The target is the Streptomyces nucleotidyltransferase AbiEii, the toxin of a type IV toxin-antitoxin system.

Target sequence: MDEPATIAWKYAANLICEEGLPMLAAHLLAAGHDSPSLRDLAGRSRCEHPAEIRQLFGHTMEEFGIQIPDYETAERCLLHYMATELTAGALSPKRAADRVWQGIEALTDAEREFVAAVGLEYHHDFMSPEEVRAWENAVRLAAKTLAGTAFPHAQ

Starting binder sequence: SYGLIVLAFIDRSQEKVGNKNLSEEEQDELFEEVMDEFEEDFSDEEREELYELFELVVENAKANA

A model of the two together, with the target as the first chain:
Amino acid sequence: MDEPATIAWKYAANLICEEGLPMLAAHLLAAGHDSPSLRDLAGRSRCEHPAEIRQLFGHTMEEFGIQIPDYETAERCLLHYMATELTAGALSPKRAADRVWQGIEALTDAEREFVAAVGLEYHHDFMSPEEVRAWENAVRLAAKTLAGTAFPHAQ
Amino acid sequence: SYGLIVLAFIDRSQEKVGNKNLSEEEQDELFEEVMDEFEEDFSDEEREELYELFELVVENAKANA
């Protein structure tokens, strides 16, 4: 289960919709996180107006002392998060390639190199086993470099 | 949404955990008590998910006791 700070940038990246936030709030409560707005959010139905859900989520993040980043920063957070998972062995290069979309925000050399390495997968169906291994190694190397840089939304 | 059920888990766990540890049997009894308060039929998969959430709630109630 994701930490609240991770949920904040995933929401900002449009990876979590408002309809899913009440259930997510219930999971955060069960994991031991607590605030007045979190309790209110967890009790809301899926039929609640999205604007009200969005406001409660914003208050919840405020109560945790977490700033929700802008969309472009959230996309950079996603790259860093995947690079960390790849380095830890919790994510495969193929799965990472499925998650990176065209035009994703990349500002630093490490971010651009990671996106470029992942993008070479587009011919995977025609690659020899040796070419696949070389591609996977290139992705993991770029991921290690990126994971070694500062998380883009640290305060 | 499981939110109201999880809030009930929290309230009941705080009442029961206090200064004593609950046995696995007592935990299962508490889970069933809370589930019986809600007039919804849950699939086996939904009940398993709710039980996992309940276990987290109880674990955190013990840590804060």

All structures and outcomes here are computed predictions, and none has been tested in the laboratory.

Is the binder predicted to be weaker or stronger with E49K? In the starting sequence, which serves as the first working design, E49 sits on helix 3 and only grazes the target's H27.

Weaker, by prediction, so the mutation is dropped. The mutant cannot be placed on the target with confidence, which leaves the contacts of K49 unknown. Reversing the charge may be to blame, but so faint an original contact does little to explain the loss.

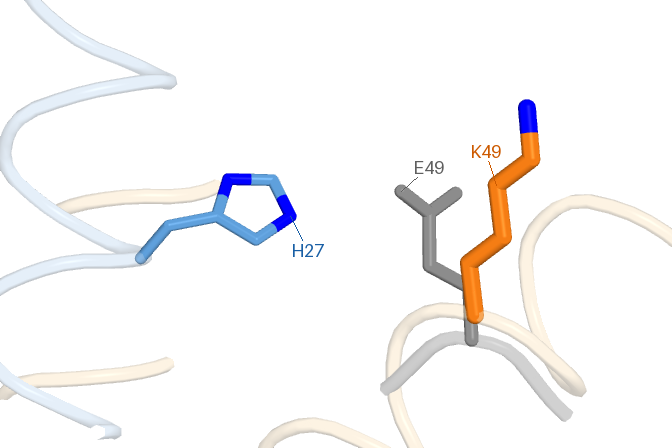
The binder's E49K is shown beside the target's H27, with the old side chain in gray, the new one in orange and the target residue in blue. Each close-up shows one of several predicted models, with close polar atoms joined by dashes; a bond that most other predictions lack is treated as absent in the text.

Does S1Y/L56K strengthen the binder's modelled hold on the target? The binder's S1, at the tip of the chain, brushes the target's A42 and R44, while L56 on helix 3 rests against the target's A30.

No, predicted binding gets weaker, and the working design stays as it is. No reliable bound arrangement emerges. Alanine offers only a methyl group, so a charged lysine is plausibly a poorer partner for it than leucine, though the bulky tyrosine could also contribute.

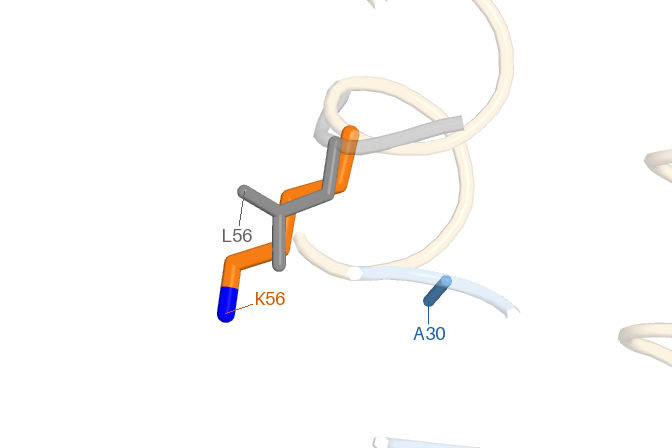
The binder's L56K is shown with the target's A30.

Is predicted binding gained or reduced with L4A/L53V? L4 on the binder's helix 1 lies against the target's G43, and L53 on helix 3 covers the target's H27 and A30.

Neither; it is predicted to be about unchanged, and the pair is not carried forward. A4 has no lasting contact, and V53 keeps only the target's H27. The binder's L7 and I10 also let go of the target's L29, and N60 loses its hydrogen bond to the target's A31. In exchange, the binder's S1 settles against the target's G43, and Y2 against the target's P22 and R46. These new contacts may offset what the smaller side chains give up.

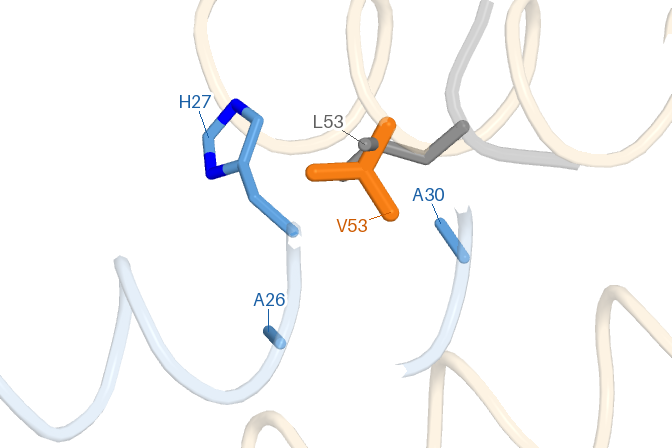
The binder's L53V is shown with the target's A26, H27 and A30.

How would you characterise the predicted effect of N60W on binding? The binder's N60, near the end of helix 3, forms hydrogen bonds to the backbone of the target's A30 and A31 and touches G32, where a target helix turns into a loop.

Unfavourable: predicted binding suffers, so N60 stays. The tryptophan mutant finds no dependable position on the target. A small amide is well suited to the backbone groups exposed at a helix end, and a large ring probably cannot reproduce that fit.

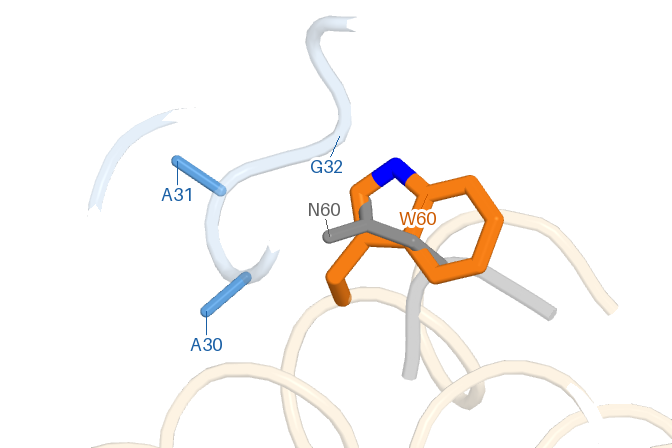
The binder's N60W is shown with the target's A30, A31 and G32.

Is V6I/N60L likely to strengthen binding? V6 on the binder's helix 1 leans on the target's A30, while N60 supplies the hydrogen bonds to the target's backbone at A30 and A31.

No, the pair is predicted to weaken it and is set aside. The modelled complex is too uncertain to reveal new contacts. Leucine is close to asparagine in size, but its side chain cannot form hydrogen bonds, which suggests that polarity matters at position 60. Crowding by the extra carbon of I6 is also possible.

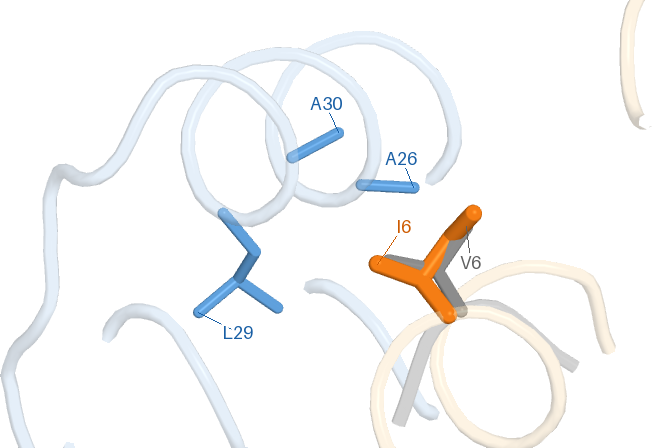
The binder's V6I is shown with the target's A26, L29 and A30.

Can I order V6M/L56M without expecting to lose binding? The binder's V6 and L56 approach the target's A30 from helix 1 and helix 3 respectively, and both touch it.

No, binding is predicted to drop, and neither mutation is kept. The methionines have no trustworthy placement against the target. Both are still hydrophobic, so shape may be the issue: a long, flexible side chain could fit around A30 less snugly than a branched one. This step cannot tell which position is responsible.

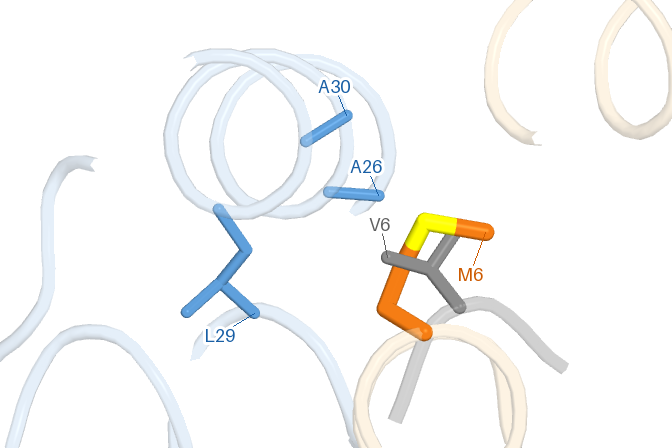
The binder's V6M is shown with the target's A26, L29 and A30.

Is the binder expected to be weaker or stronger with L56V alone? This shortens the helix 3 leucine that meets the target's A30.

Weaker, according to the prediction, so L56 remains. No convincing binding mode is found. Valine may fall short of the target, and it is also less at home in a helix. Together with the lysine and methionine variants, this hints that position 56 favours the particular shape of leucine.

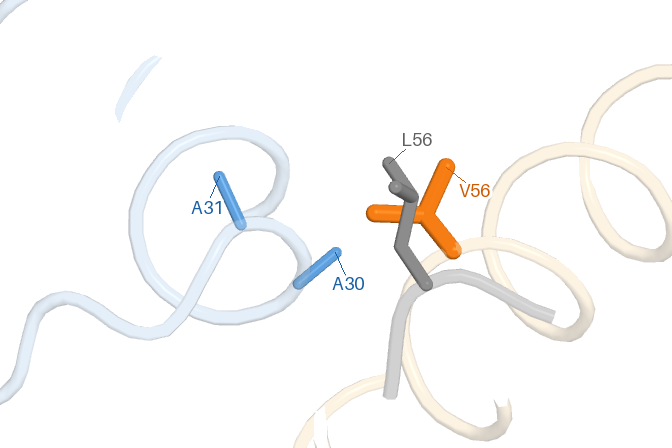
The binder's L56V is shown with the target's A30 and A31.

Does V6A/I10L strengthen the predicted grip on the target? Both positions lie on the binder's helix 1, where V6 contacts the target's A30 and I10 contacts the target's L29.

No, predicted binding gets much weaker, and the starting sequence remains the working design. Where the mutant would sit is unclear. Alanine removes nonpolar surface and leucine moves a branch point, so together they may spoil the fit of helix 1, although their shares cannot be separated.

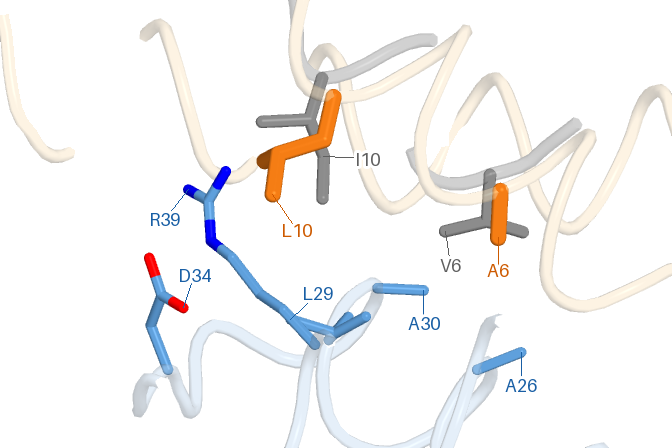
The binder's V6A/I10L is shown with the target's A26, L29, A30, D34 and R39.

Is computed binding gained or reduced with S13A? The binder's S13 lies on helix 1 and makes no consistent contact with the target.

Gained, by prediction, and S13A enters the working design. A13 has no consistent contact either, so contacts do not explain the gain. Alanine favours helices more than serine does and may steady helix 1.

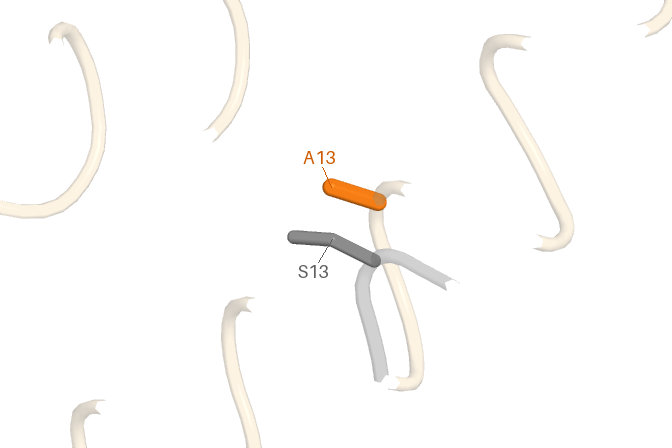
The binder's S13A is shown, with no target residue near enough to be drawn.

How would you characterise the modelled effect of S1D/N60I? In the working design, which now carries A13, the binder's S1 forms a hydrogen bond to the backbone of the target's A42, and N60 does the same at the target's A30 and A31.

Strongly unfavourable: predicted binding suffers greatly, and the pair is discarded. The resulting complex is too doubtful to interpret. Isoleucine, like leucine and tryptophan, lacks the amide of asparagine, while an aspartate side chain cannot donate a hydrogen bond as serine can. Polar contacts may therefore fail at both sites.

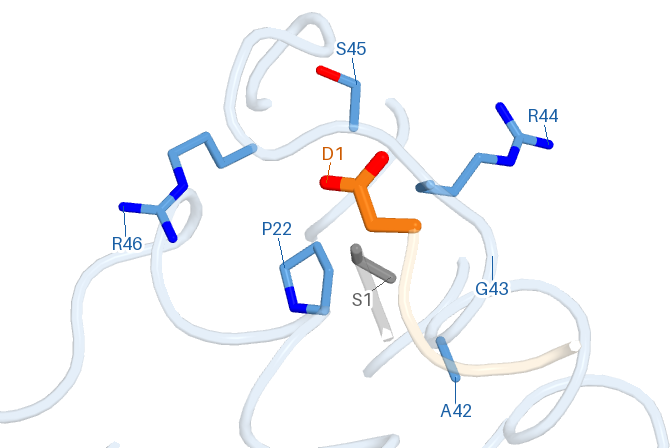
The binder's S1D is shown with the target's P22 and the stretch from A42 to R46.

Is S1V likely to strengthen binding? It replaces only the binder's first serine, which is hydrogen bonded to the backbone of the target's A42.

No, it is predicted to weaken binding, and S1 is retained. V1 makes no stable contact with the target. Losing the hydrogen bond is a plausible cause, and a preference for a small, neutral, polar residue would also fit the tyrosine and aspartate variants.

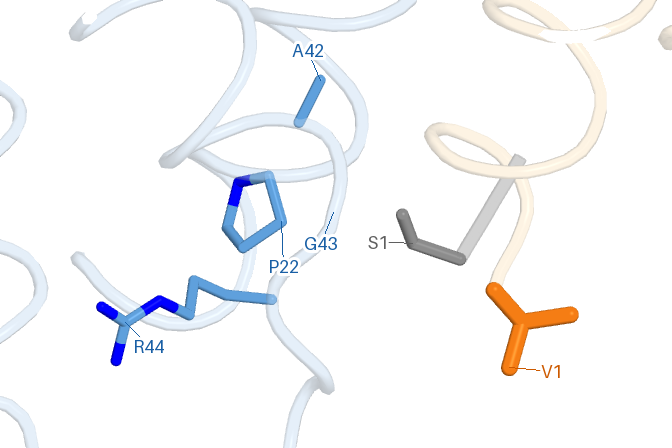
The binder's S1V is shown with the target's P22, A42, G43 and R44.

Can I order Q14R/E49Q without expecting binding to fall? Q14 on the binder's helix 1 has no regular partner on the target, and E49 on helix 3 just skims the target's H27.

Yes, binding is predicted to improve greatly, and both mutations join S13A in the working design. R14 forms a hydrogen bond to the backbone of the target's L29, despite lying near the like charge of the target's R39, and Q49 rests on the target's M23. The binder also shifts. Its L7 leaves the target's L29 and picks up A42 and G43, and its I10 gains the target's A26, while its Y2 and V6 lose the target's M23 and A30 respectively.

The long arginine may reach backbone that glutamine cannot, and neutral Q49 may suit the nonpolar M23 better than either glutamate or lysine. Neither mutation can be credited alone.

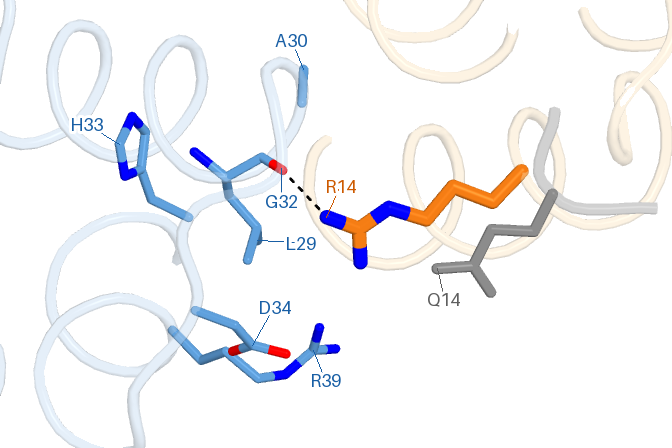
The binder's Q14R is shown with the target's L29, A30, G32, H33, D34 and R39, with the old binder laid onto the new pose.

Is the binder modelled as weaker or stronger with I10E/R14Q? Its I10 now nestles among the target's A26, L29 and A30, and R14 bonds to the backbone of that same L29.

Far weaker in the prediction, so I10 and R14 stay. The mutant has no credible docked position. Glutamate probably pays a high price for bringing a charge into a nonpolar patch, and returning to glutamine presumably gives up the backbone bond. Because both change together, the value of R14 alone remains uncertain.

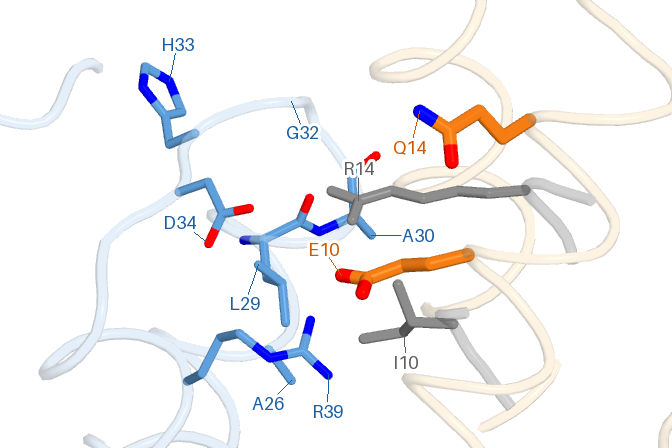
The binder's I10E/R14Q is shown with the target's A26, L29, A30 and nearby residues, with the variant laid onto the earlier design's pose.

Does L7D strengthen the binder's computed hold on the target? L7 on helix 1 lies across the target's R39, A42 and G43.

No, predicted binding gets much weaker, and the working design keeps L7. D7 does form a salt bridge with the target's R39, but this replaces the packing of leucine, and the binder's Q49 loses the target's M23. The ion pair apparently cannot repay the lost nonpolar contact and the cost of stripping water from a charge.

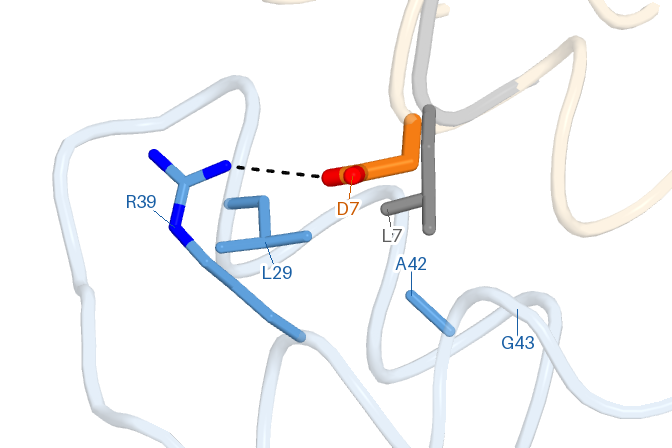
The binder's L7D is shown with the target's L29, R39, A42 and G43.

Is predicted binding gained or reduced with L53M/L56F? On the binder's helix 3, L53 touches the target's A26, H27 and A30, and L56 shares H27 and A30.

Reduced, by prediction, so both leucines remain. The new side chains keep those partners, while M53 adds the target's M23 and F56 adds the target's M1 and A31. These wider contacts do not account for the decline. The longer or bulkier groups may fit less comfortably, in keeping with the other replacements of L56.

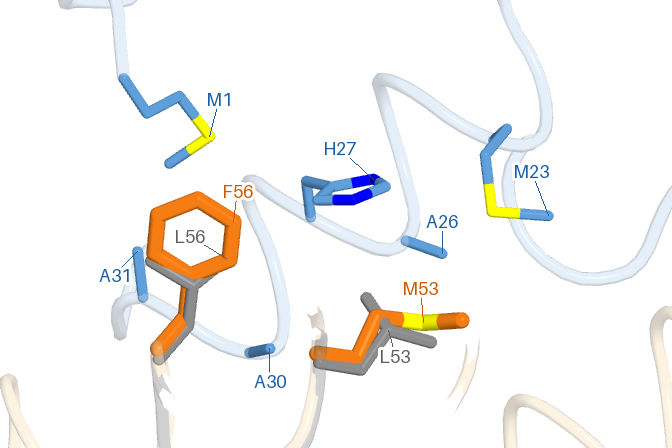
The binder's L53M/L56F is shown with the target's M1, M23, A26, H27, A30 and A31.

How would you characterise the expected effect of L53N/N60V? The binder's L53 sits on the target's A26, H27 and A30, and N60 in the present working design rests against the target's A31.

Strongly unfavourable: predicted binding suffers badly, and the pair is not adopted. The binder moves, bringing N53 to the target's A31 and V60 to the target's D34. Its Y2 gains the target's M23, A26 and H27, but its L7 loses the target's A42 and G43, and its I10 loses the target's A26. A polar residue at position 53 may unseat the hydrophobic centre of the interface, though valine at position 60 could share the blame.

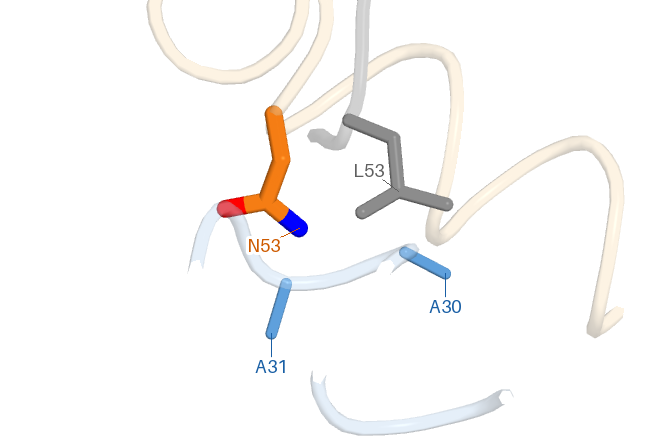
The binder's L53N is shown with the target's A30 and A31, with the old binder laid onto the new pose.

The best design overall is S13A/Q14R/E49Q, which has a confidently modelled interface and is predicted to bind far better than the start.

Final binder sequence: SYGLIVLAFIDRAREKVGNKNLSEEEQDELFEEVMDEFEEDFSDEEREQLYELFELVVENAKANA

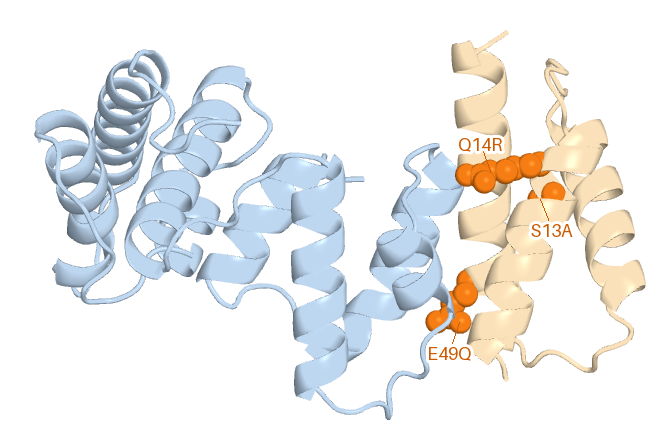
The whole final complex is shown with the target in pale blue, the binder in pale orange and the side chains of S13A/Q14R/E49Q as orange spheres.

Against this target, the predictions favour branched hydrophobic side chains presented by helices 1 and 3. The binder's I10, L53, L56 and V57 gather around the target's A30 and between them cover its neighbours A26, H27 and L29, while the binder's L7 lies over the target's R39, A42 and G43.

Around that centre, they favour polar residues: the binder's R14 bonding to the backbone of the target's L29, D11 forming a salt bridge with the target's R39, neutral Q49 against the target's M23, and the small amide of N60 beside the target's A31. The evidence for R14 and Q49 comes from the pair together. Serine is preferred at binder position 1, and alanine at position 13 helps without any steady contact.

The predictions argue against charged or polar groups in the hydrophobic centre, most directly at binder position 7, where even a new salt bridge does not compensate. They also disfavour lysine at position 49, hydrophobic replacements for N60, and trading L56 for a shorter or larger side chain, even one that touches more of the target.